# Nanobody changes at the surface of a Brevibacillus SCP2 domain

The target is an SCP2 sterol-binding domain-containing protein from Brevibacillus, possibly a single domain of it: MSEVEIALSKFIANTNSKPCEIAGFNAVYHITLQGKEVGEYEVIFANDRASYQRGFTLDAGCIVELSEADLLKWLNGQLNPAASIITGKLKIQGDMLFSIKLQTLLHTFQI

The starting binder is a nanobody (VHH): QVQLQESGGGLVQAGGSLRLSCAASGSDLSDAAMGWYRQAPGKEREFVATITFNEITLYADSVKGRFTISRDNAKNTVYLQMNSLKPEDTAVYYCAVRLPSYSGGRLGPRYWGQGTQVTVSS

Co-folded model of the target and the binder:
């Protein structure tokens, strides 16, 4: 497993340990790691659970682009998402409520 | 090259139930999403339900609470249990497989079944 996959797996496990924070929340996110040939991850919130997989198999309400290093920092609670958006290090497109919720969940369940 | 074989369609009275099955063969589907679409005469094909490889389920609003999708990964088979059927559920139901897309690709299904007719009489 790559470092990103280990970190994502821990974030998913943290989130699923407190499913009340995602109860009734249904969303699909596409994460693309800049400059990587194989840097696509699909994060799914459904059925009061979170999961991820490699590659995109569902339509997403929110698309996220950043470097691998910045994703690792974000998962570790070391990235300021607002500042990263302003500087162009983090691009988020799509539903605003999904964008805000993802930022909240990443903060709450940082690894 | 994935082949999809659908079964379970037919004629049913409103309020009745049907269970559709779709067996997939010919490729590794361990990371694929499997699902159902339907097309009524004169209308565009529409999404009904999908299930991920780890059994996360998504439904169209028009079928929530009445339809249940499930999969058996050992048999490479997806099922659609359709309860409380209405005449507006009348359509050809298509099994579909969505393979992971990694860059620039279309997010629609890669493979389609031939379809099975479901007719709900009033």
């Amino acid at each position: 497993m790559s470092e990103v996959e280990i970190a994502l797996s821990k974030f998913i496990a943290n989130t699923n340990s407190k499913p009340c924070e995602i109860a009734g929340f249904n969303a699909v996110y596409h994460i693309t790691l800049q400059g990587k040939e194989v840097g696509e991850y699909e994060v799914i919130f459904a059925n009061d659970r979170a999961s991820y997989q490699r590659g995109f198999t569902l339509d997403a309400g929110c698309i996220v682009e950043l470097s691998e290093a910045d994703l690792l920092k974000w998962l570790n609670g070391q990235l300021n998402p607002a500042a990263s958006i302003i500087t162009g290090k983090l691009k988020i497109q799509g539903d605003m409520l999904f964008s805000i919720k993802l930022q909240t969940l990443l903060h709450t369940f940082q690894i | 090259q994935v082949q999809l074989q659908e079964s379970g369609g037919g004629l049913v009275q409103a309020g009745g139930s049907l269970r559709l099955s779709c067996a997939a063969s010919g490729s590794d589907l361990s990371d694929a999403a499997m699902g159902w679409y339907r097309q009524a005469p004169g209308k565009e094909r529409e999404f009904v339900a999908t299930i991920t490889f780890n059994e996360i389920t998504l439904y169209a609003d028009s079928v929530k609470g009445r339809f249940t999708i499930s999969r058996d990964n050992a048999k490479n088979t997806v099922y659609l249990q359709m309860n409380s059927l209405k005449p507006e559920d009348t359509a050809v139901y298509y099994c579909a497989v969505r393979l992971p897309s990694y860059s620039g690709g279309r997010l629609g299904p890669r493979y389609w079944g031939q379809g099975t007719q479901v007719t709900v009489s009033s």

The target site comprises strand residues V28, H30, E40, I44, A46, S51, Q53 and R54, and loop residues N26, N47 and G55 to D59. Numbering runs sequentially along each chain, not by an antibody scheme, and CDR1 to CDR3 are the binder's variable loops. All structures and binding outcomes here are computational estimates, and none has been measured. Each mutant is made from and compared with the current lead, initially the starting binder, which has no reliable placement on the target.

Mutant 1. F53W+R98L+S101H enlarges a CDR2 aromatic, removes a CDR3 charge and adds a histidine, at positions with no established contacts. The set is predicted to be damaging. Its placement is also uncertain, so contacts offer no explanation.

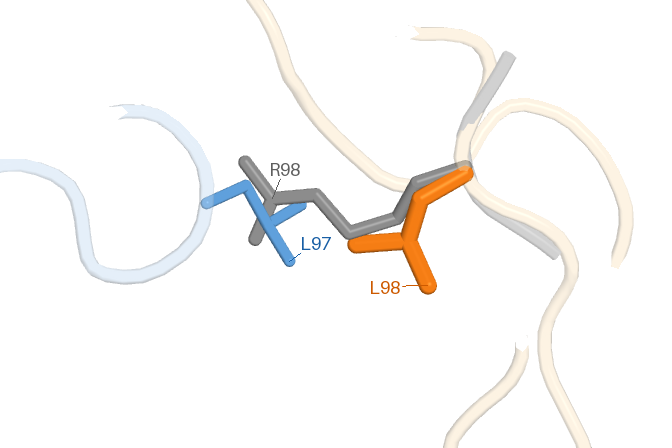
Binder change R98L is overlaid near target L97, with the old side chain gray, the new one orange and target residues blue. In every panel, a dashed line is a polar contact in that particular model; the discussion ignores those that don't recur across predictions.

Mutant 2. T50Q+F53W enlarges two CDR2 residues whose partners are unknown. The pair is predicted to be tolerated, with no real gain or loss. No dependable interface appears, and the current lead stays.

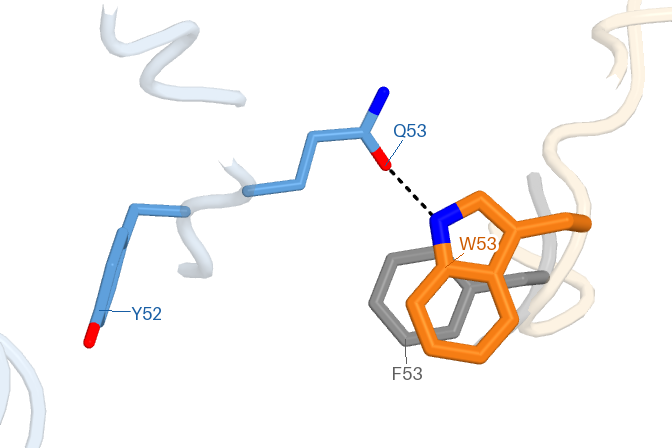
F53W is shown with target Y52 and Q53.

Mutant 3. D31W+I56S+R98S replaces two charged residues and a hydrophobic one, none with assignable contacts. It is predicted to be damaging, and the binding geometry remains unresolved.

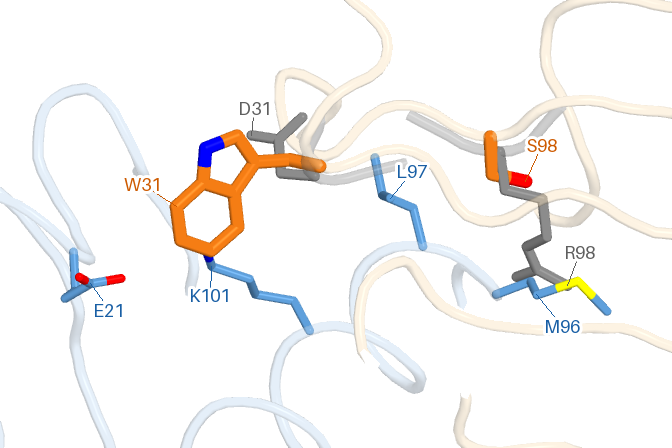
D31W+R98S is overlaid near target E21, M96, L97 and K101.

Mutant 4. A33H+N54L adds bulk to CDR1 and removes an amide from CDR2, again without known partners. These changes are predicted to be damaging, for reasons the uncertain model cannot supply.

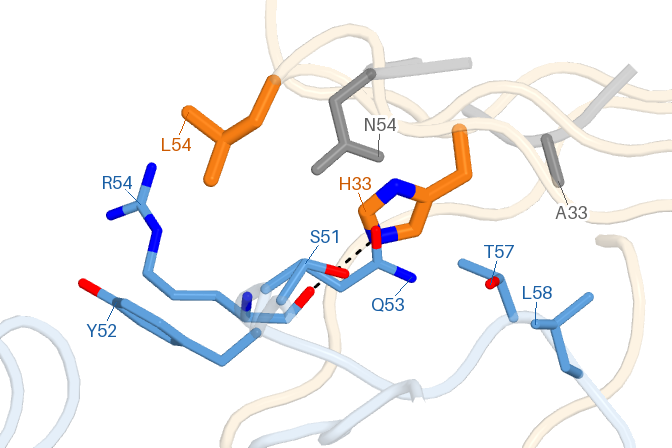
A33H+N54L appears with target S51 to R54, T57 and L58.

Mutant 5. T52V+P100T removes a CDR2 hydroxyl and a rigid CDR3 proline, neither reliably located on the target. The combination is predicted to be damaging and yields no trustworthy contacts.

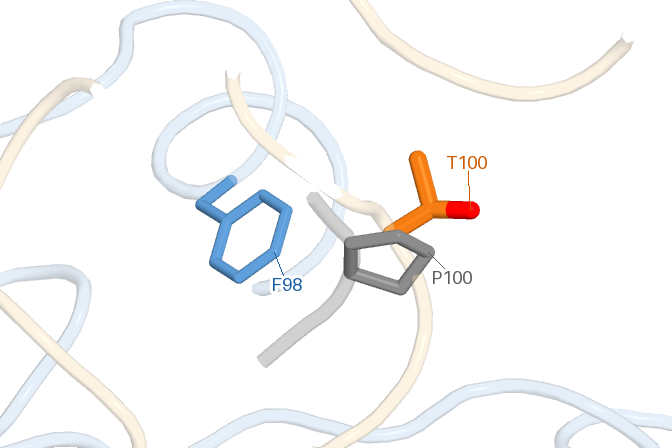
P100T is overlaid near target F98.

Mutant 6. I56D+R98P+Y102T makes the binder more negative, constrains CDR3 and removes an aromatic ring. The old contacts are undefined. This mutant is predicted to be damaging, with no clear structural cause.

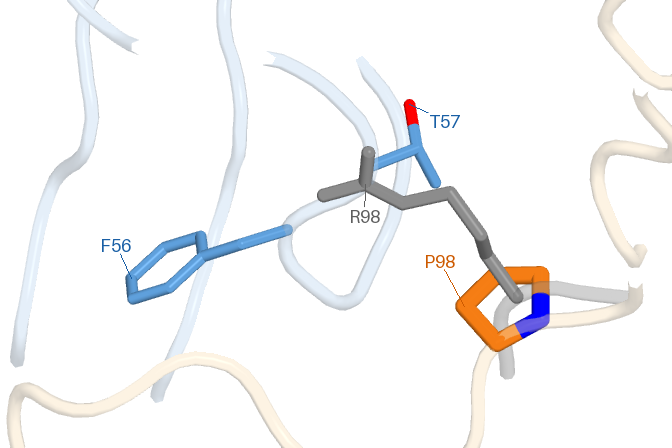
R98P is overlaid near target F56 and T57.

Mutant 7. P100I exchanges a proline with no known partner for a branched hydrophobic residue. Alone, the change is predicted to be damaging. Placement stays uncertain, and the starting binder remains the current lead.

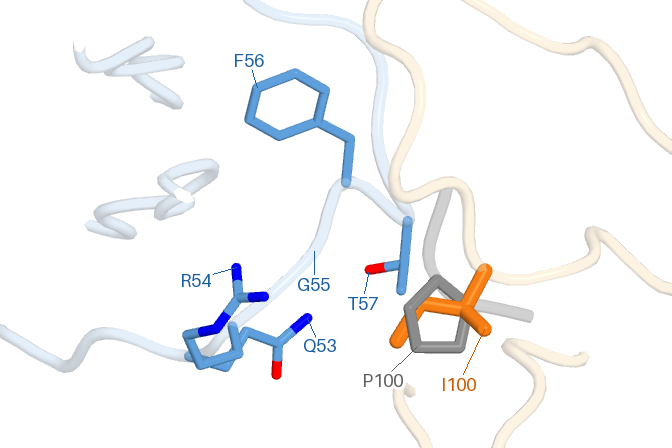
P100I is drawn with target Q53 to T57.

Mutant 8. D31L+R98H+L107R removes a CDR1 acid and relocates a positive charge within CDR3, all at positions without defined contacts. The result is predicted to be damaging, and no interpretable interface emerges.

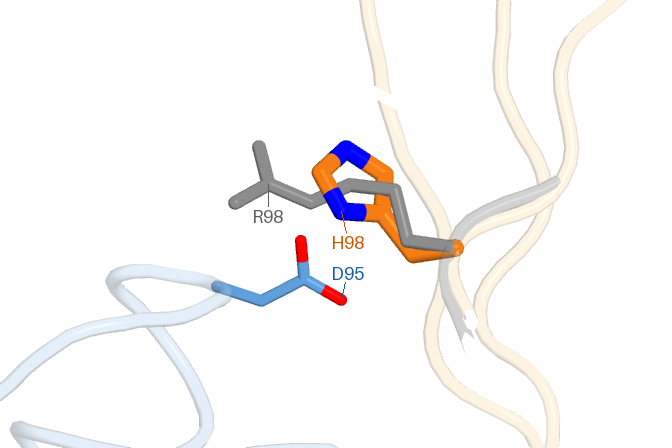
R98H is overlaid near target D95.

Mutant 9. I56T+P100I+G104R puts a hydroxyl in CDR2 and an isoleucine and arginine in CDR3, replacing residues with unknown partners. It is predicted to be advantageous and becomes the current lead. The binder now has a defined position. Its T56 rests against target I44 and hydrogen bonds to target S51, while its I100 lies on target G55 and T57. Binder R104 hydrogen bonds to target H30 and contacts target F56 and I63. Threonine, with both a methyl and a hydroxyl, plausibly suits its partly hydrophobic, partly polar patch. P100I was unfavorable alone, so the gain seems to require at least one of the other changes.

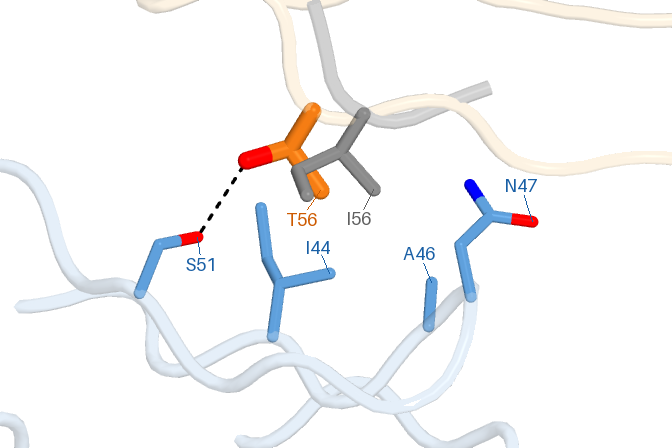
I56T is shown with target I44, A46, N47 and S51.

Mutant 10. T57A shortens a binder CDR2 residue that hydrogen bonds to target N47 through both backbone and side chain. The change is predicted to be advantageous and is carried forward. Binder A57 keeps only the backbone bond. The hydroxyl's bond may not have repaid the cost of shedding water, although the contacts alone do not explain the gain.

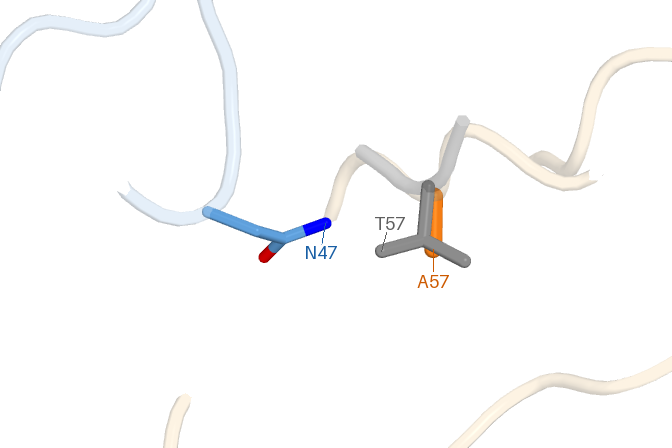
Binder change T57A appears beside target N47.

Mutant 11. R98A+R104N+L107I alters CDR3. In the current lead, R98 forms a salt bridge with target D59, R104 engages target H30, F56 and I63, and L107 grazes target H30, F56, L58 and D59. The set is predicted to be strongly damaging. Reliable placement is lost, possibly because alanine cannot pair with the acidic D59, though the three effects cannot be separated.

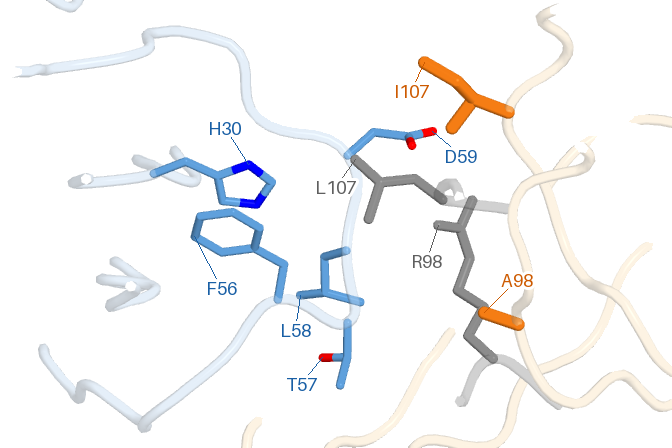
R98A+L107I is overlaid near target H30 and F56 to D59.

Mutant 12. Y59R+R98P+I100V changes binder Y59, which brushes target N47, binder R98, which pairs with target D59, and binder I100, which covers target G55 and T57. This combination is predicted to be severely damaging. No dependable contacts remain. Proline removes the charge and may distort CDR3, but the other changes could also contribute.

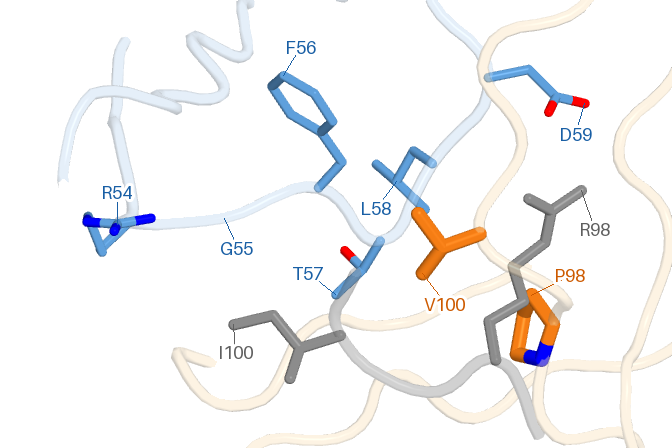
R98P+I100V is overlaid near target R54 to D59.

Mutant 13. T52L+R104D+L107Y enlarges binder T52, which sits against target L58, and the lightly engaged binder L107. It also reverses the charge of the arginine at target H30, F56 and I63. The mutant is predicted to be highly damaging, and its position becomes uncertain. Crowding near target L58 or repulsion from nearby target acids could be responsible.

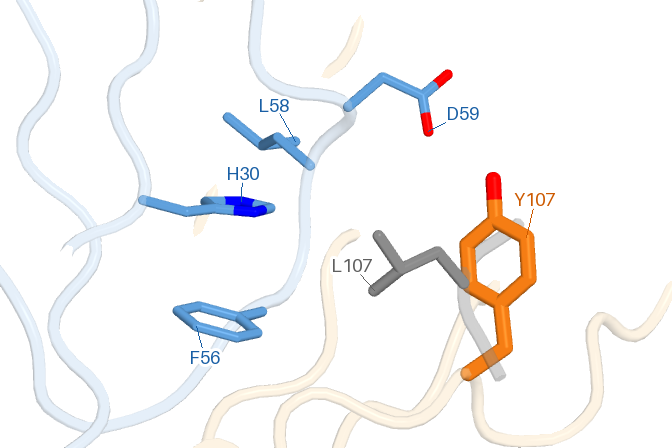
L107Y is overlaid near target H30, F56, L58 and D59.

Mutant 14. T56I+A57P+L107T changes the binder residue at target I44 and S51, the one bonded to target N47, and the leucine skimming target H30 and F56. It is predicted to be damaging. Binder I56 only grazes target I44, A46 and S51, binder P57 contacts target N47 without the backbone bond, and binder T107 has no persistent partner. Binder A33 gains contact with target T57, while binder R104 leaves target F56 and I63 for E65. The lost CDR2 hydrogen bonds are a likely cause, since isoleucine lacks a hydroxyl and proline a backbone NH.

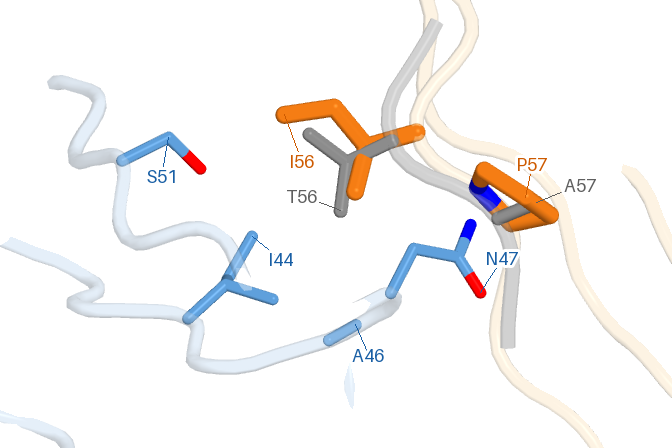
T56I+A57P is drawn with target I44, A46, N47 and S51.

Mutant 15. F53D+N54L replaces binder F53, which leans on target Q53, and binder N54, which scarcely reaches it. The pair is predicted to be strongly damaging. The binder no longer has a reliable position. Exchanging a ring for an acid may cost packing, and losing asparagine may disturb the CDR2 turn.

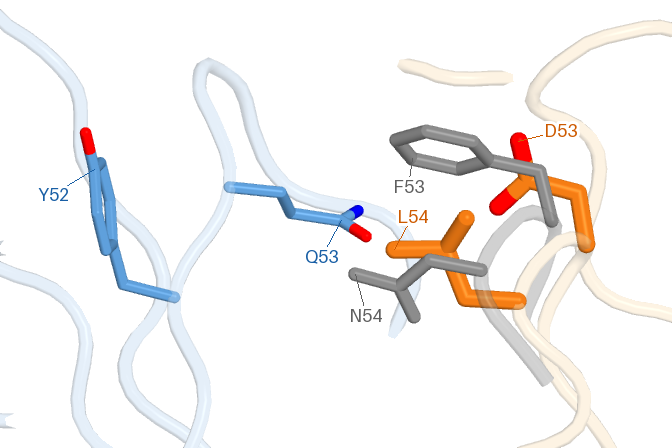
F53D+N54L is shown with target Y52 and Q53.

Mutant 16. D31N+L99K+G108S alters peripheral positions: binder D31 grazes target T57, binder L99 grazes target F56 and T57, and binder G108 has no consistent partner. The set is predicted to be advantageous and becomes the current lead. The new N31 and K99 only brush target T57 and F56, respectively, and S108 remains unengaged. Elsewhere, binder A33 settles against target T57, binder L107 meets target H30, and binder R104 leaves target F56 and I63 for T32. The benefit may therefore come indirectly, from repositioned loops.

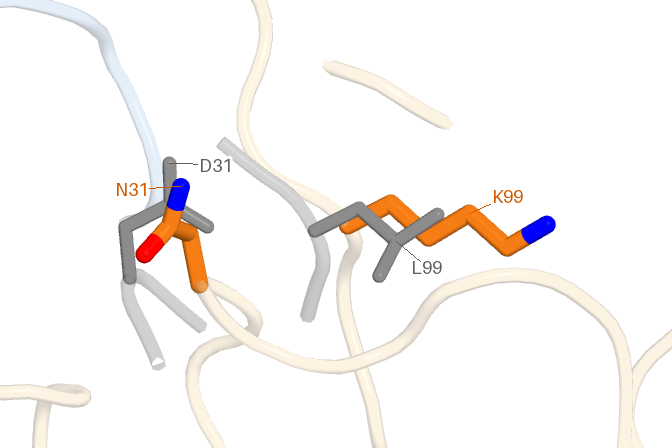
D31N+L99K is shown with no target residue close enough to draw.

Mutant 17. R104S+G105R moves an arginine one position along CDR3. In the current lead, R104 contacts target T32, hydrogen bonds to the backbone of target L33 and forms a salt bridge with target E65, while binder G105 skims target T32 and F56. The pair is predicted to be advantageous and is kept. Neither new residue holds a stable contact, and binder L107 loses its packing against target L58, so the contacts do not explain the gain.

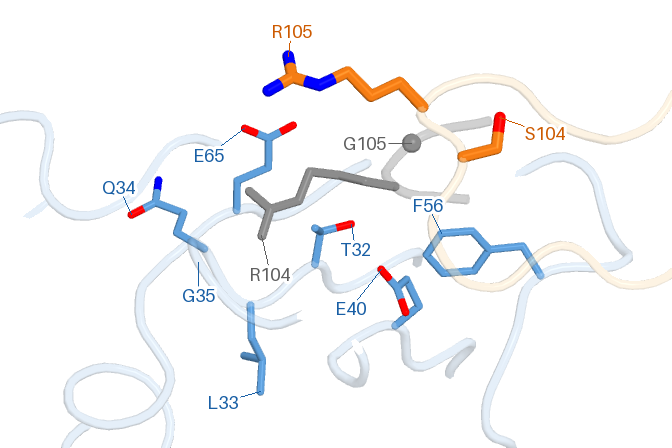
R104S+G105R appears with target T32 to G35, E40, F56 and E65.

Mutant 17 is the best design overall, with a confidently modelled interface and far better predicted binding than the start. It carries D31N+I56T+T57A+L99K+P100I+G104S+G105R+G108S.

Final sequence: QVQLQESGGGLVQAGGSLRLSCAASGSDLSNAAMGWYRQAPGKEREFVATITFNETALYADSVKGRFTISRDNAKNTVYLQMNSLKPEDTAVYYCAVRKISYSSRRLSPRYWGQGTQVTVSS

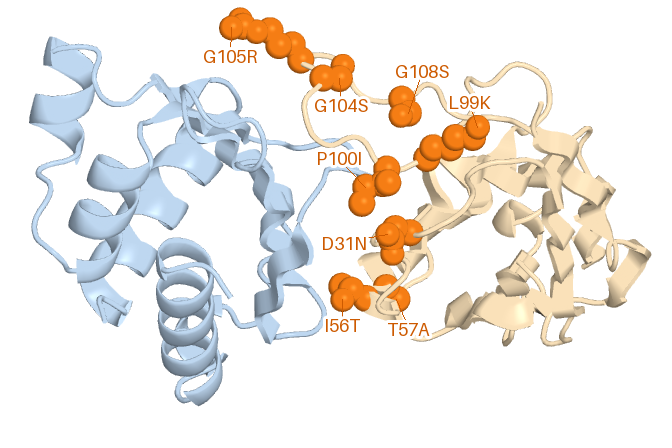
The final complex shows the target in pale blue, the binder in pale orange and side chains that differ from the start as orange spheres.

The predictions favor a binder that surrounds target R54 to D59. Positive side chains at binder R98 and R110 pair with target D59, and binder S101 makes a backbone-to-backbone hydrogen bond with target F56. Hydrophobic and aromatic CDR3 residues supply packing: I100 on target G55 and T57, Y102 on target R54 and G55, and L107 on target H30 and F56. Small residues complete the fit, with binder A33 against target T57 and binder T50 and T52 against target L58.

At the neighboring patch, the models favor a small hydroxyl-bearing residue at binder position 56, which joins binder L58 on target I44. Alanine suits binder position 57, whose backbone bonds to target N47. Binder position 104 does not need arginine in the final context, despite that residue's earlier contacts.

The predictions argue against replacing binder R98, placing proline at binder position 57, enlarging binder T52 and L107, or introducing F53D+N54L. Each caution rests on mutants with several changes, so none isolates a single cause.